Q: The target is the bacterial flagellar secretion chaperone FliS: MYNARVKNYQREALKTRVAGADRYEIIQMLMAGAVEKMVLAKVSIEKRHLEAKAEHISKASAIIEALRGSLDFEVGGEVTENLYALYSYMLDRLLDASMQNDPAIVDEVSNLLKEIKSAWDAIPIDVRKQTLDANGADANVG

The starting nanobody is: EVQLVESGGGVVQPGGSLRLSCVASRILSSMFAMAWYRQTPGNQRDWLATILIGGSTTYADSVKGRFTVSRDNAKNTVYLQMNSLRPEDTALYYCRDQVHNYWGQGTLVTVSS

Folding the sequences together gives this model.
Amino acid sequence: MYNARVKNYQREALKTRVAGADRYEIIQMLMAGAVEKMVLAKVSIEKRHLEAKAEHISKASAIIEALRGSLDFEVGGEVTENLYALYSYMLDRLLDASMQNDPAIVDEVSNLLKEIKSAWDAIPIDVRKQTLDANGADANVG
Amino acid sequence: EVQLVESGGGVVQPGGSLRLSCVASRILSSMFAMAWYRQTPGNQRDWLATILIGGSTTYADSVKGRFTVSRDNAKNTVYLQMNSLRPEDTALYYCRDQVHNYWGQGTLVTVSS
Repeated sequence: MYNARVKNYQREALKTRVAGADRYEIIQMLMAGAVEKMVLAKVSIEKRHLEAKAEHISKASAIIEALRGSLDFEVGGEVTENLYALYSYMLDRLLDASMQNDPAIVDEVSNLLKEIKSAWDAIPIDVRKQTLDANGADANVG
Repeated sequence: EVQLVESGGGVVQPGGSLRLSCVASRILSSMFAMAWYRQTPGNQRDWLATILIGGSTTYADSVKGRFTVSRDNAKNTVYLQMNSLRPEDTALYYCRDQVHNYWGQGTLVTVSS
């Protein structure tokens, strides 16, 4: 399970070059950002601020689409397919949450993403460095 | 292919208790979002409860306080503890992986005196 997550993100380090942040940290920031938008969406539903809810769900969905699009099927196999299915399920449920104005559905999706983020955050530093060394431009040239 | 296997159904008296089990195949072992449903003849399957990979649960109003869903990740198993059973709880009970949309074949619960 841990090996598959590390392998899934190896190629993305080579494809993503962002000044001042490495690939591991970019994925962390995307996950944190999506969780934040879902918190705001839930509050907006509870306050009946439906235009704000739509904006927050749209932004959360865009981030989850980016996370799904970042999956590397060349190395992932069943683990990558499972994560793709999970992200796809989350996108469908966010649409349901918005159509039904149901904050419990937003909570469902938020809780799923928090579990993915917790697993991502827990990748050991030595495994992160090995992955960056194998894939990143700095690792390959350094 | 059979990816989820329910068990633990049977005949029980009103007021009794029963625990259902659902074993997920290794390919579904993450159990991201697992749910229990039940079905009576001629009706659609009714959602009862969902448990997420982190342990968060939600319940249909009809079973809150009587049914408890739980999970044992080491055994790739989700449970449904059913207490204070009533004749109207008689149904075929299904486990579902909501993320992959797989259903088990069901286990029959009959509540009768």

A: All structures and binding changes here are computed predictions, not observations.

Q: Numbering each chain sequentially, does I27L/H100Y weaken or strengthen the binder's association with FliS?

A: It is predicted to weaken it greatly. The binder's Ile27, in CDR1, has no steady contact, and His100, in CDR3, only grazes the target's Asn82. The variant has no reliable pose, and those sparse contacts do not explain why.

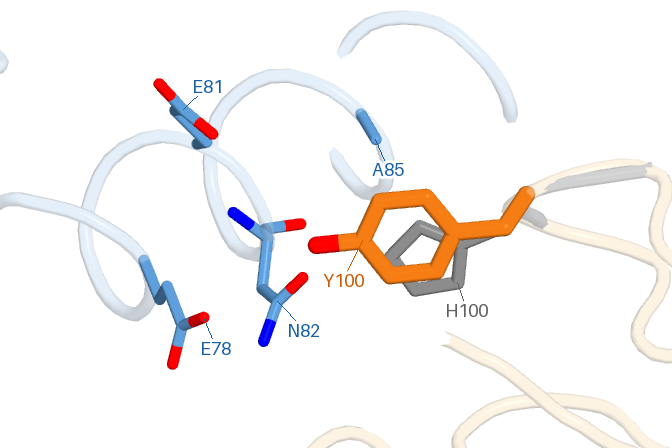
H100Y overlaid on the parent pose, with the old side chain gray, the new one orange, and target residues including Asn82 blue. These views use one predicted model apiece and draw its polar contacts as dashes; the text follows the consensus of the predictions, so the two can differ.

Q: How does F32Y/S56Q/V99L compare with the parent sequence?

A: Its predicted affinity falls far short. The binder's Phe32 rests against the target's Asn82 and Leu86, and Val99 against Ala85, while Ser56 in CDR2 makes no lasting contact. Enlarging both packing residues might crowd the helical surface, but the variant settles nowhere convincingly, so the cause is uncertain.

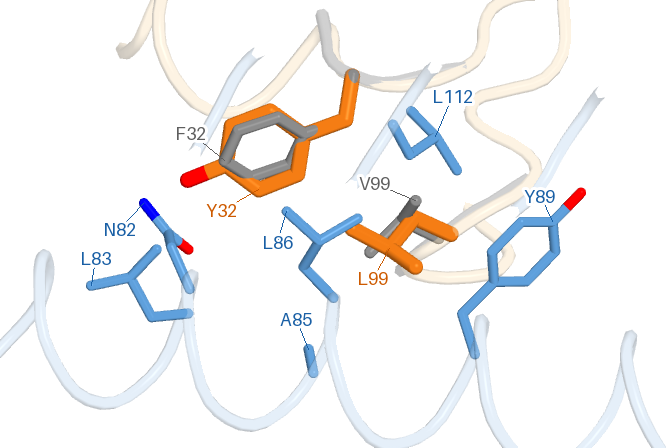
F32Y and V99L overlaid on the parent pose, near target Asn82, Ala85 and Leu86.

Q: Is S30A/Q98N/H100K predicted to be the better binder?

A: Yes, and it becomes the parent sequence. The pose shifts, and the binder's Lys100 hydrogen-bonds to the target's Asn82, which histidine only brushed. The shorter Asn98 loses glutamine's hydrogen bond to the target's Tyr89 but still packs there. Position 30 stays out of steady contact. Lysine's long, flexible reach may help, though the three changes share the credit.

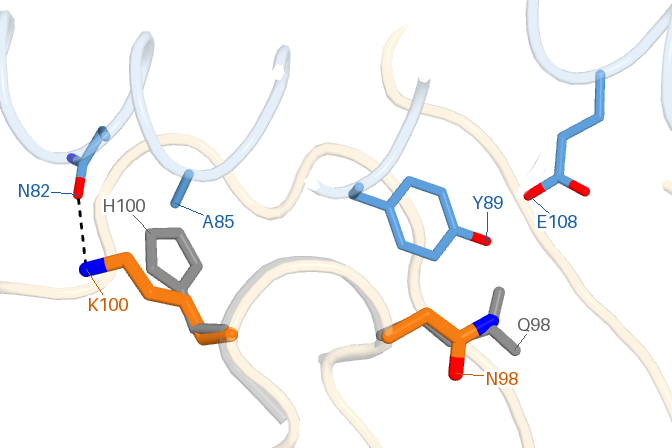
Q98N and H100K beside target Asn82 and Tyr89.

Q: Would I27N/I53K/S56H disrupt binding?

A: Yes, severely, in the prediction. In CDR2, the binder's Ile53 packs against the target's Glu115, whereas Lys53 hardly reaches it despite the opposite charge. Asn27 loses isoleucine's faint contacts, and as the pose shifts, Phe32 leaves the target's Asn82. New contacts, including the binder's His56 against the target's Asn111, apparently cannot compensate.

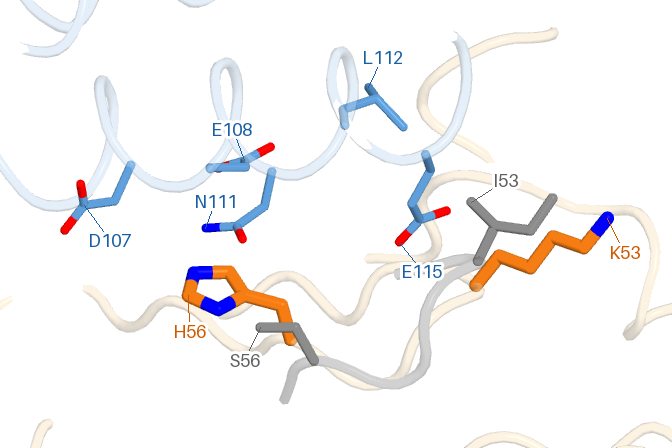
S56H and I53K near target Asn111 and Glu115.

Q: If L28F/L52W were made, would binding suffer?

A: Yes, predicted binding suffers heavily. The binder's Leu28 skims the target's Glu78, while Leu52 lies against Glu108 and Leu112. Tryptophan may be too bulky for that spot, but with two changes and no credible pose, this is only an inference.

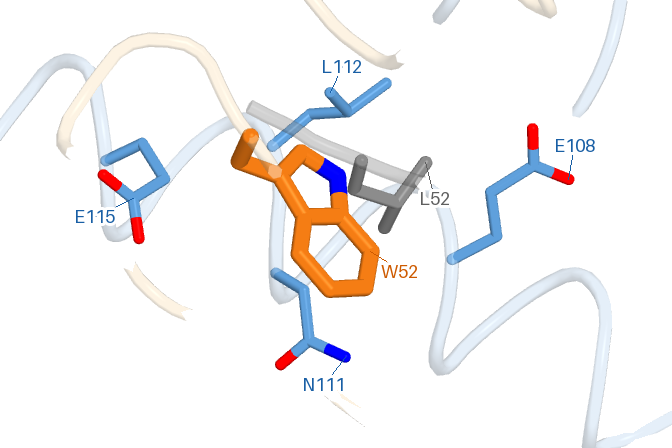
L52W near target Glu108 and Leu112.

Q: Does L28H/A33R/N98I weaken or strengthen the association?

A: It weakens it sharply in the model, leaving no dependable pose. Besides altering the peripheral Leu28, it replaces two binder residues at the target's Tyr89: Ala33, in slight contact, and Asn98, packed against it. A long, charged arginine may fit poorly there.

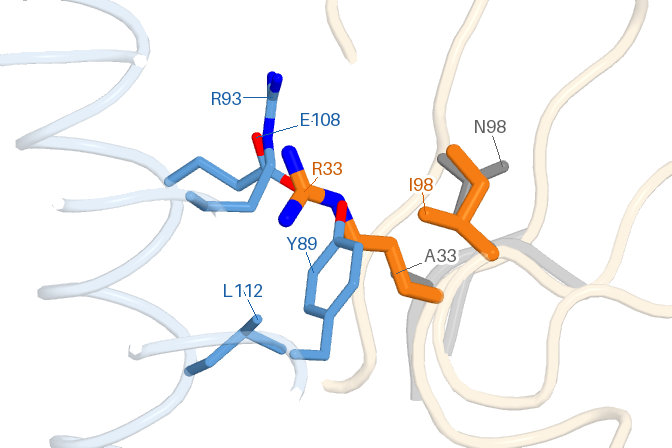
A33R and N98I overlaid on the parent pose, near target Tyr89 and Leu112.

Q: How does F32Y/A33V compare with the parent sequence?

A: It outperforms it in predicted affinity, and both changes carry forward. The binder's Tyr32 keeps phenylalanine's contacts with the target's Asn82 and Leu86. Val33 packs against the target's Tyr89 and Leu112, where alanine merely grazed Tyr89. Its two extra methyl groups plausibly fill a hydrophobic gap, although neither change appears alone. F32Y was therefore not necessarily the problem in round two.

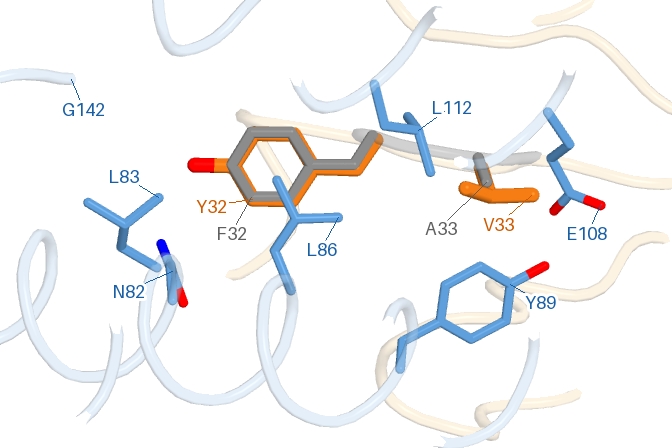
F32Y and A33V among target Asn82, Leu86, Tyr89 and Leu112.

Q: Is Y32L/V33A/G54F predicted to bind better?

A: No, far worse, with no reliable pose. It removes the binder's ring from the target's Asn82 and Leu86 and trims the valine bridging Tyr89 and Leu112. It also adds bulk at the binder's Gly54, which lightly touches the target's Glu115. Lost packing or crowding could be responsible.

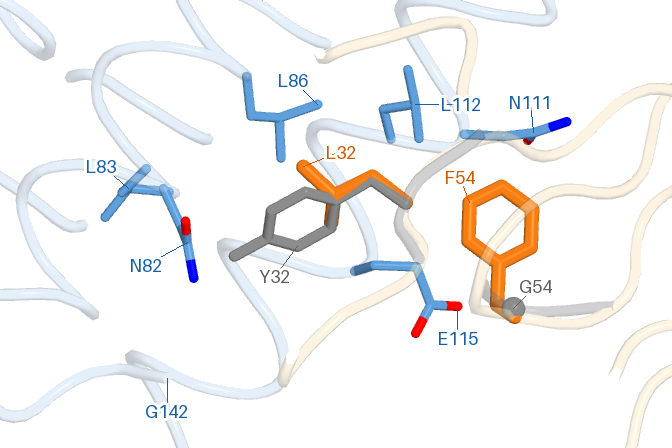
Y32L and G54F overlaid on the parent pose, near target Asn82, Leu86 and Glu115.

Q: Would I27V/Y32H/G54T disrupt binding?

A: Yes, the predicted loss is large, and no clear pose emerges. The binder's Ile27 has no steady contact to lose. Histidine may cover the target's Leu86 less well than tyrosine, and threonine may restrict a backbone that glycine leaves flexible.

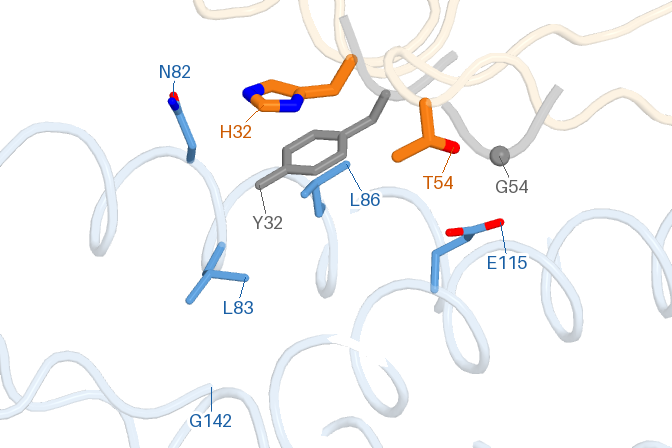
Y32H and G54T near target Asn82, Leu86 and Glu115.

Q: If I27Y/Y32R/I53D were made, would binding suffer?

A: Yes, it is expected to suffer badly. Position 27 lies outside the steady interface, but the binder's Arg32 would bring charge to the target's hydrophobic Leu86, and Asp53 would face the like-charged Glu115. Both look unfavorable, though there is no trustworthy pose to confirm it.

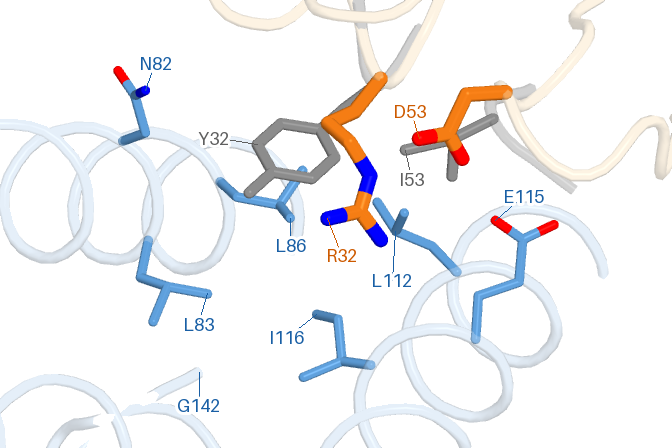
Y32R and I53D near target Leu86 and Glu115.

Q: Does Y32H/G54S weaken or strengthen the association?

A: It weakens it greatly, by prediction. The binder's His32 keeps the target's Leu86 but loses Asn82, while Ser54 gains a hydrogen bond to Glu115. The pose shifts, bringing in the binder's Trp47 and Thr50 but pulling Leu52, Ile53 and Val99 off the target's Glu108, Glu115 and Tyr89, respectively. The new contacts seem not to repay that lost packing.

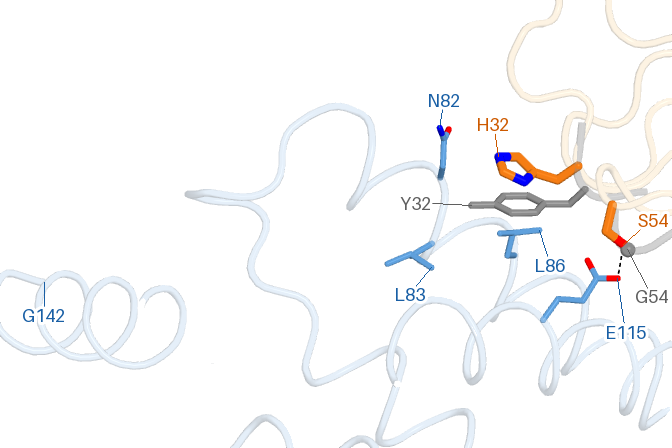
Y32H and G54S beside target Asn82, Leu86 and Glu115.

Q: How does Y32L/I53L/G54I compare with the parent sequence?

A: It falls far short in predicted affinity and has no convincing pose. The binder loses its ring at the target's Leu86, and both residues facing Glu115 change shape. All three replacements are hydrophobic, suggesting that greasiness alone is insufficient.

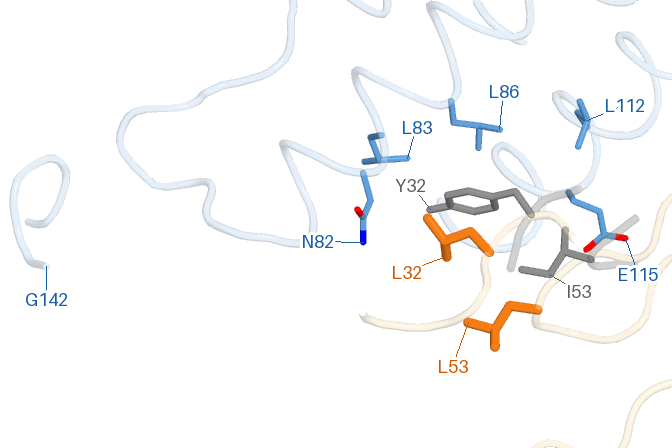
Y32L and I53L near target Leu86 and Glu115.

Q: Is Y32L/V99L predicted to be the better binder?

A: No, much worse, again without a dependable pose. In the parent, the binder's Tyr32 and Val99 both touch the target's Leu86, and Val99 also meets Ala85 and Tyr89. V99L featured in round two's loss as well, so leucine may be too long here.

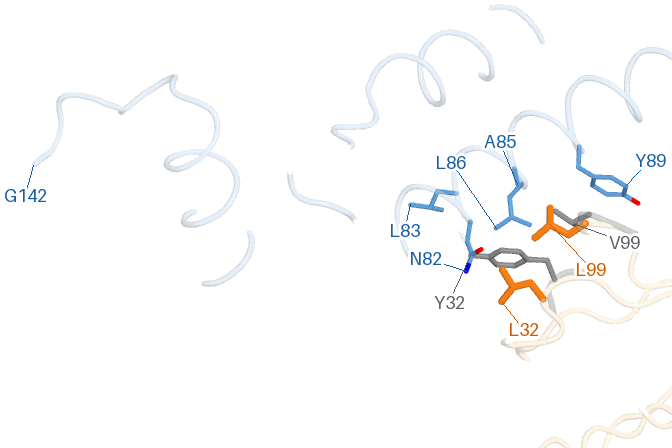
Y32L and V99L near target Ala85, Leu86 and Tyr89.

Q: Would L52K/N98Y disrupt binding?

A: Yes, predicted binding drops steeply, and the pose is unresolved. The binder's Lys52 could in principle pair with the target's Glu108, but may lose leucine's fit against Leu112. Replacing the binder's small Asn98 with tyrosine could also crowd the target's Tyr89.

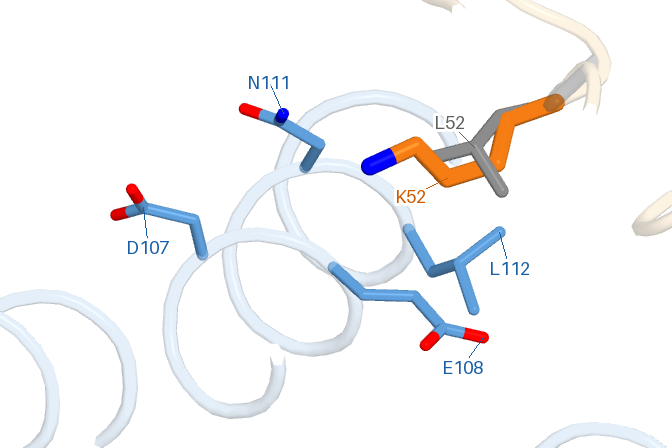
L52K overlaid on the parent pose, near target Glu108 and Leu112.

Q: If V33E/G54S/K100R were made, would binding suffer?

A: Yes, greatly, according to the model. The binder adopts a different pose, with its Glu33 and Arg100 forming salt bridges to the target's Lys114 and Glu36, and its Ser54 against the target's Val43. The packing at position 33 and hydrogen bond at 100 seen in the parent are gone. A charge may be unwelcome in valine's hydrophobic niche.

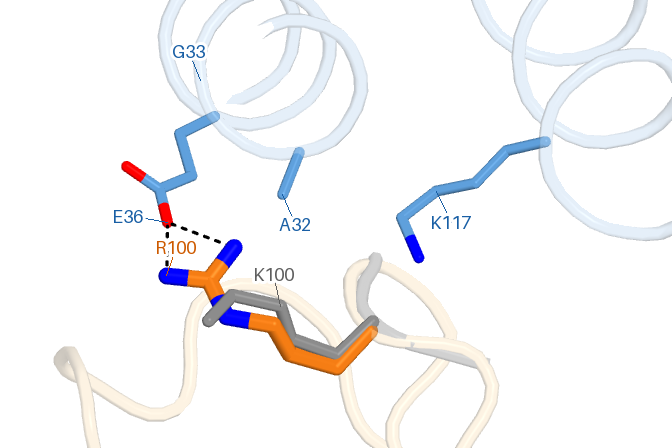
K100R with the parent binder overlaid on the new pose, near target Ala32, Glu36 and Lys117.

Q: Does Y32L/L52G/V99P weaken or strengthen the association?

A: Neither: predicted binding is about the same, and the parent sequence stays. The binder's Leu32 and Pro99 preserve their predecessors' contacts, while Gly52 only brushes the target's Leu112 and Glu115. The pose shifts, separating the binder's Val33 from Tyr89 and Ile53 from Glu115. The binder's Trp47 now packs against the target's Ala104 and Glu108, and its Thr50 hydrogen-bonds to Glu108, perhaps compensating. Leucine at 32 is thus tolerable in some company.

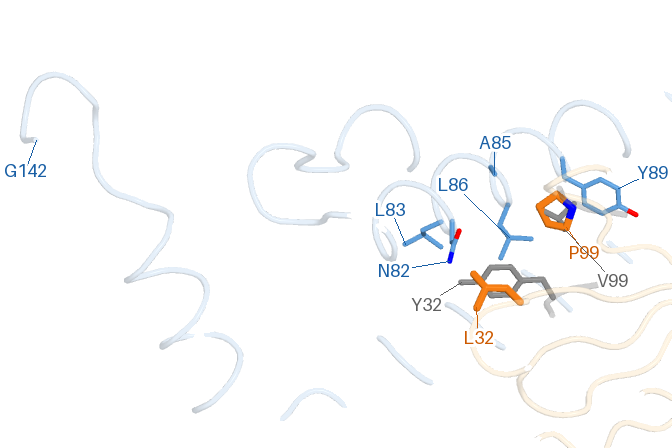
Y32L and V99P beside target Asn82, Ala85, Leu86 and Tyr89.

Q: Which design is best overall?

A: Round seven's, carrying S30A/F32Y/A33V/Q98N/H100K. It is predicted to bind far better than the start, with a confidently modelled interface.

Its sequence is: EVQLVESGGGVVQPGGSLRLSCVASRILSAMYVMAWYRQTPGNQRDWLATILIGGSTTYADSVKGRFTVSRDNAKNTVYLQMNSLRPEDTALYYCRDNVKNYWGQGTLVTVSS

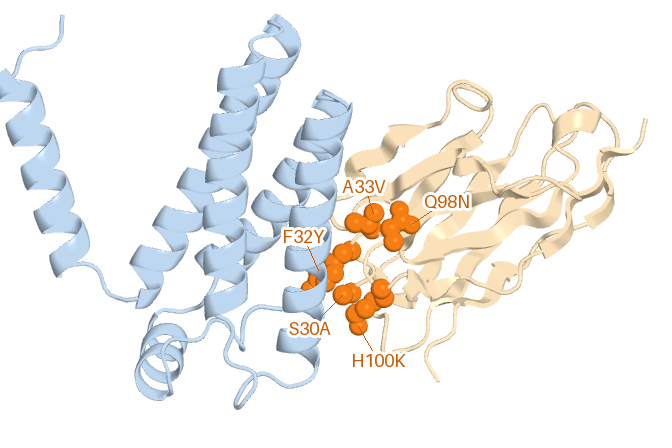
The final complex, with the target pale blue, the binder pale orange, and side chains differing from the start as orange spheres.

Q: What does this target want from a binder?

A: The predictions favor closely fitted packing on its helices. In CDR1, that means tyrosine or phenylalanine at 32 against the target's Asn82 and Leu86, and valine at 33 bridging Tyr89 and Leu112. In CDR2, they favor Leu52 against the target's Glu108 and Leu112, Ile53 against Glu115, and glycine kept at 54. In CDR3, they favor a small Asn98 at the target's Tyr89, a compact residue such as Val99 across Ala85, Leu86 and Tyr89, and Lys100 donating a hydrogen bond to Asn82.

They disfavor charges at binder positions 32, 33, 52 and 53, even near the target's glutamates, and extra bulk at 52, 54, 98 and 99. Because the changes always come in groups, these preferences remain inferences. Added hydrogen bonds and salt bridges bring no predicted gain when the central packing is lost.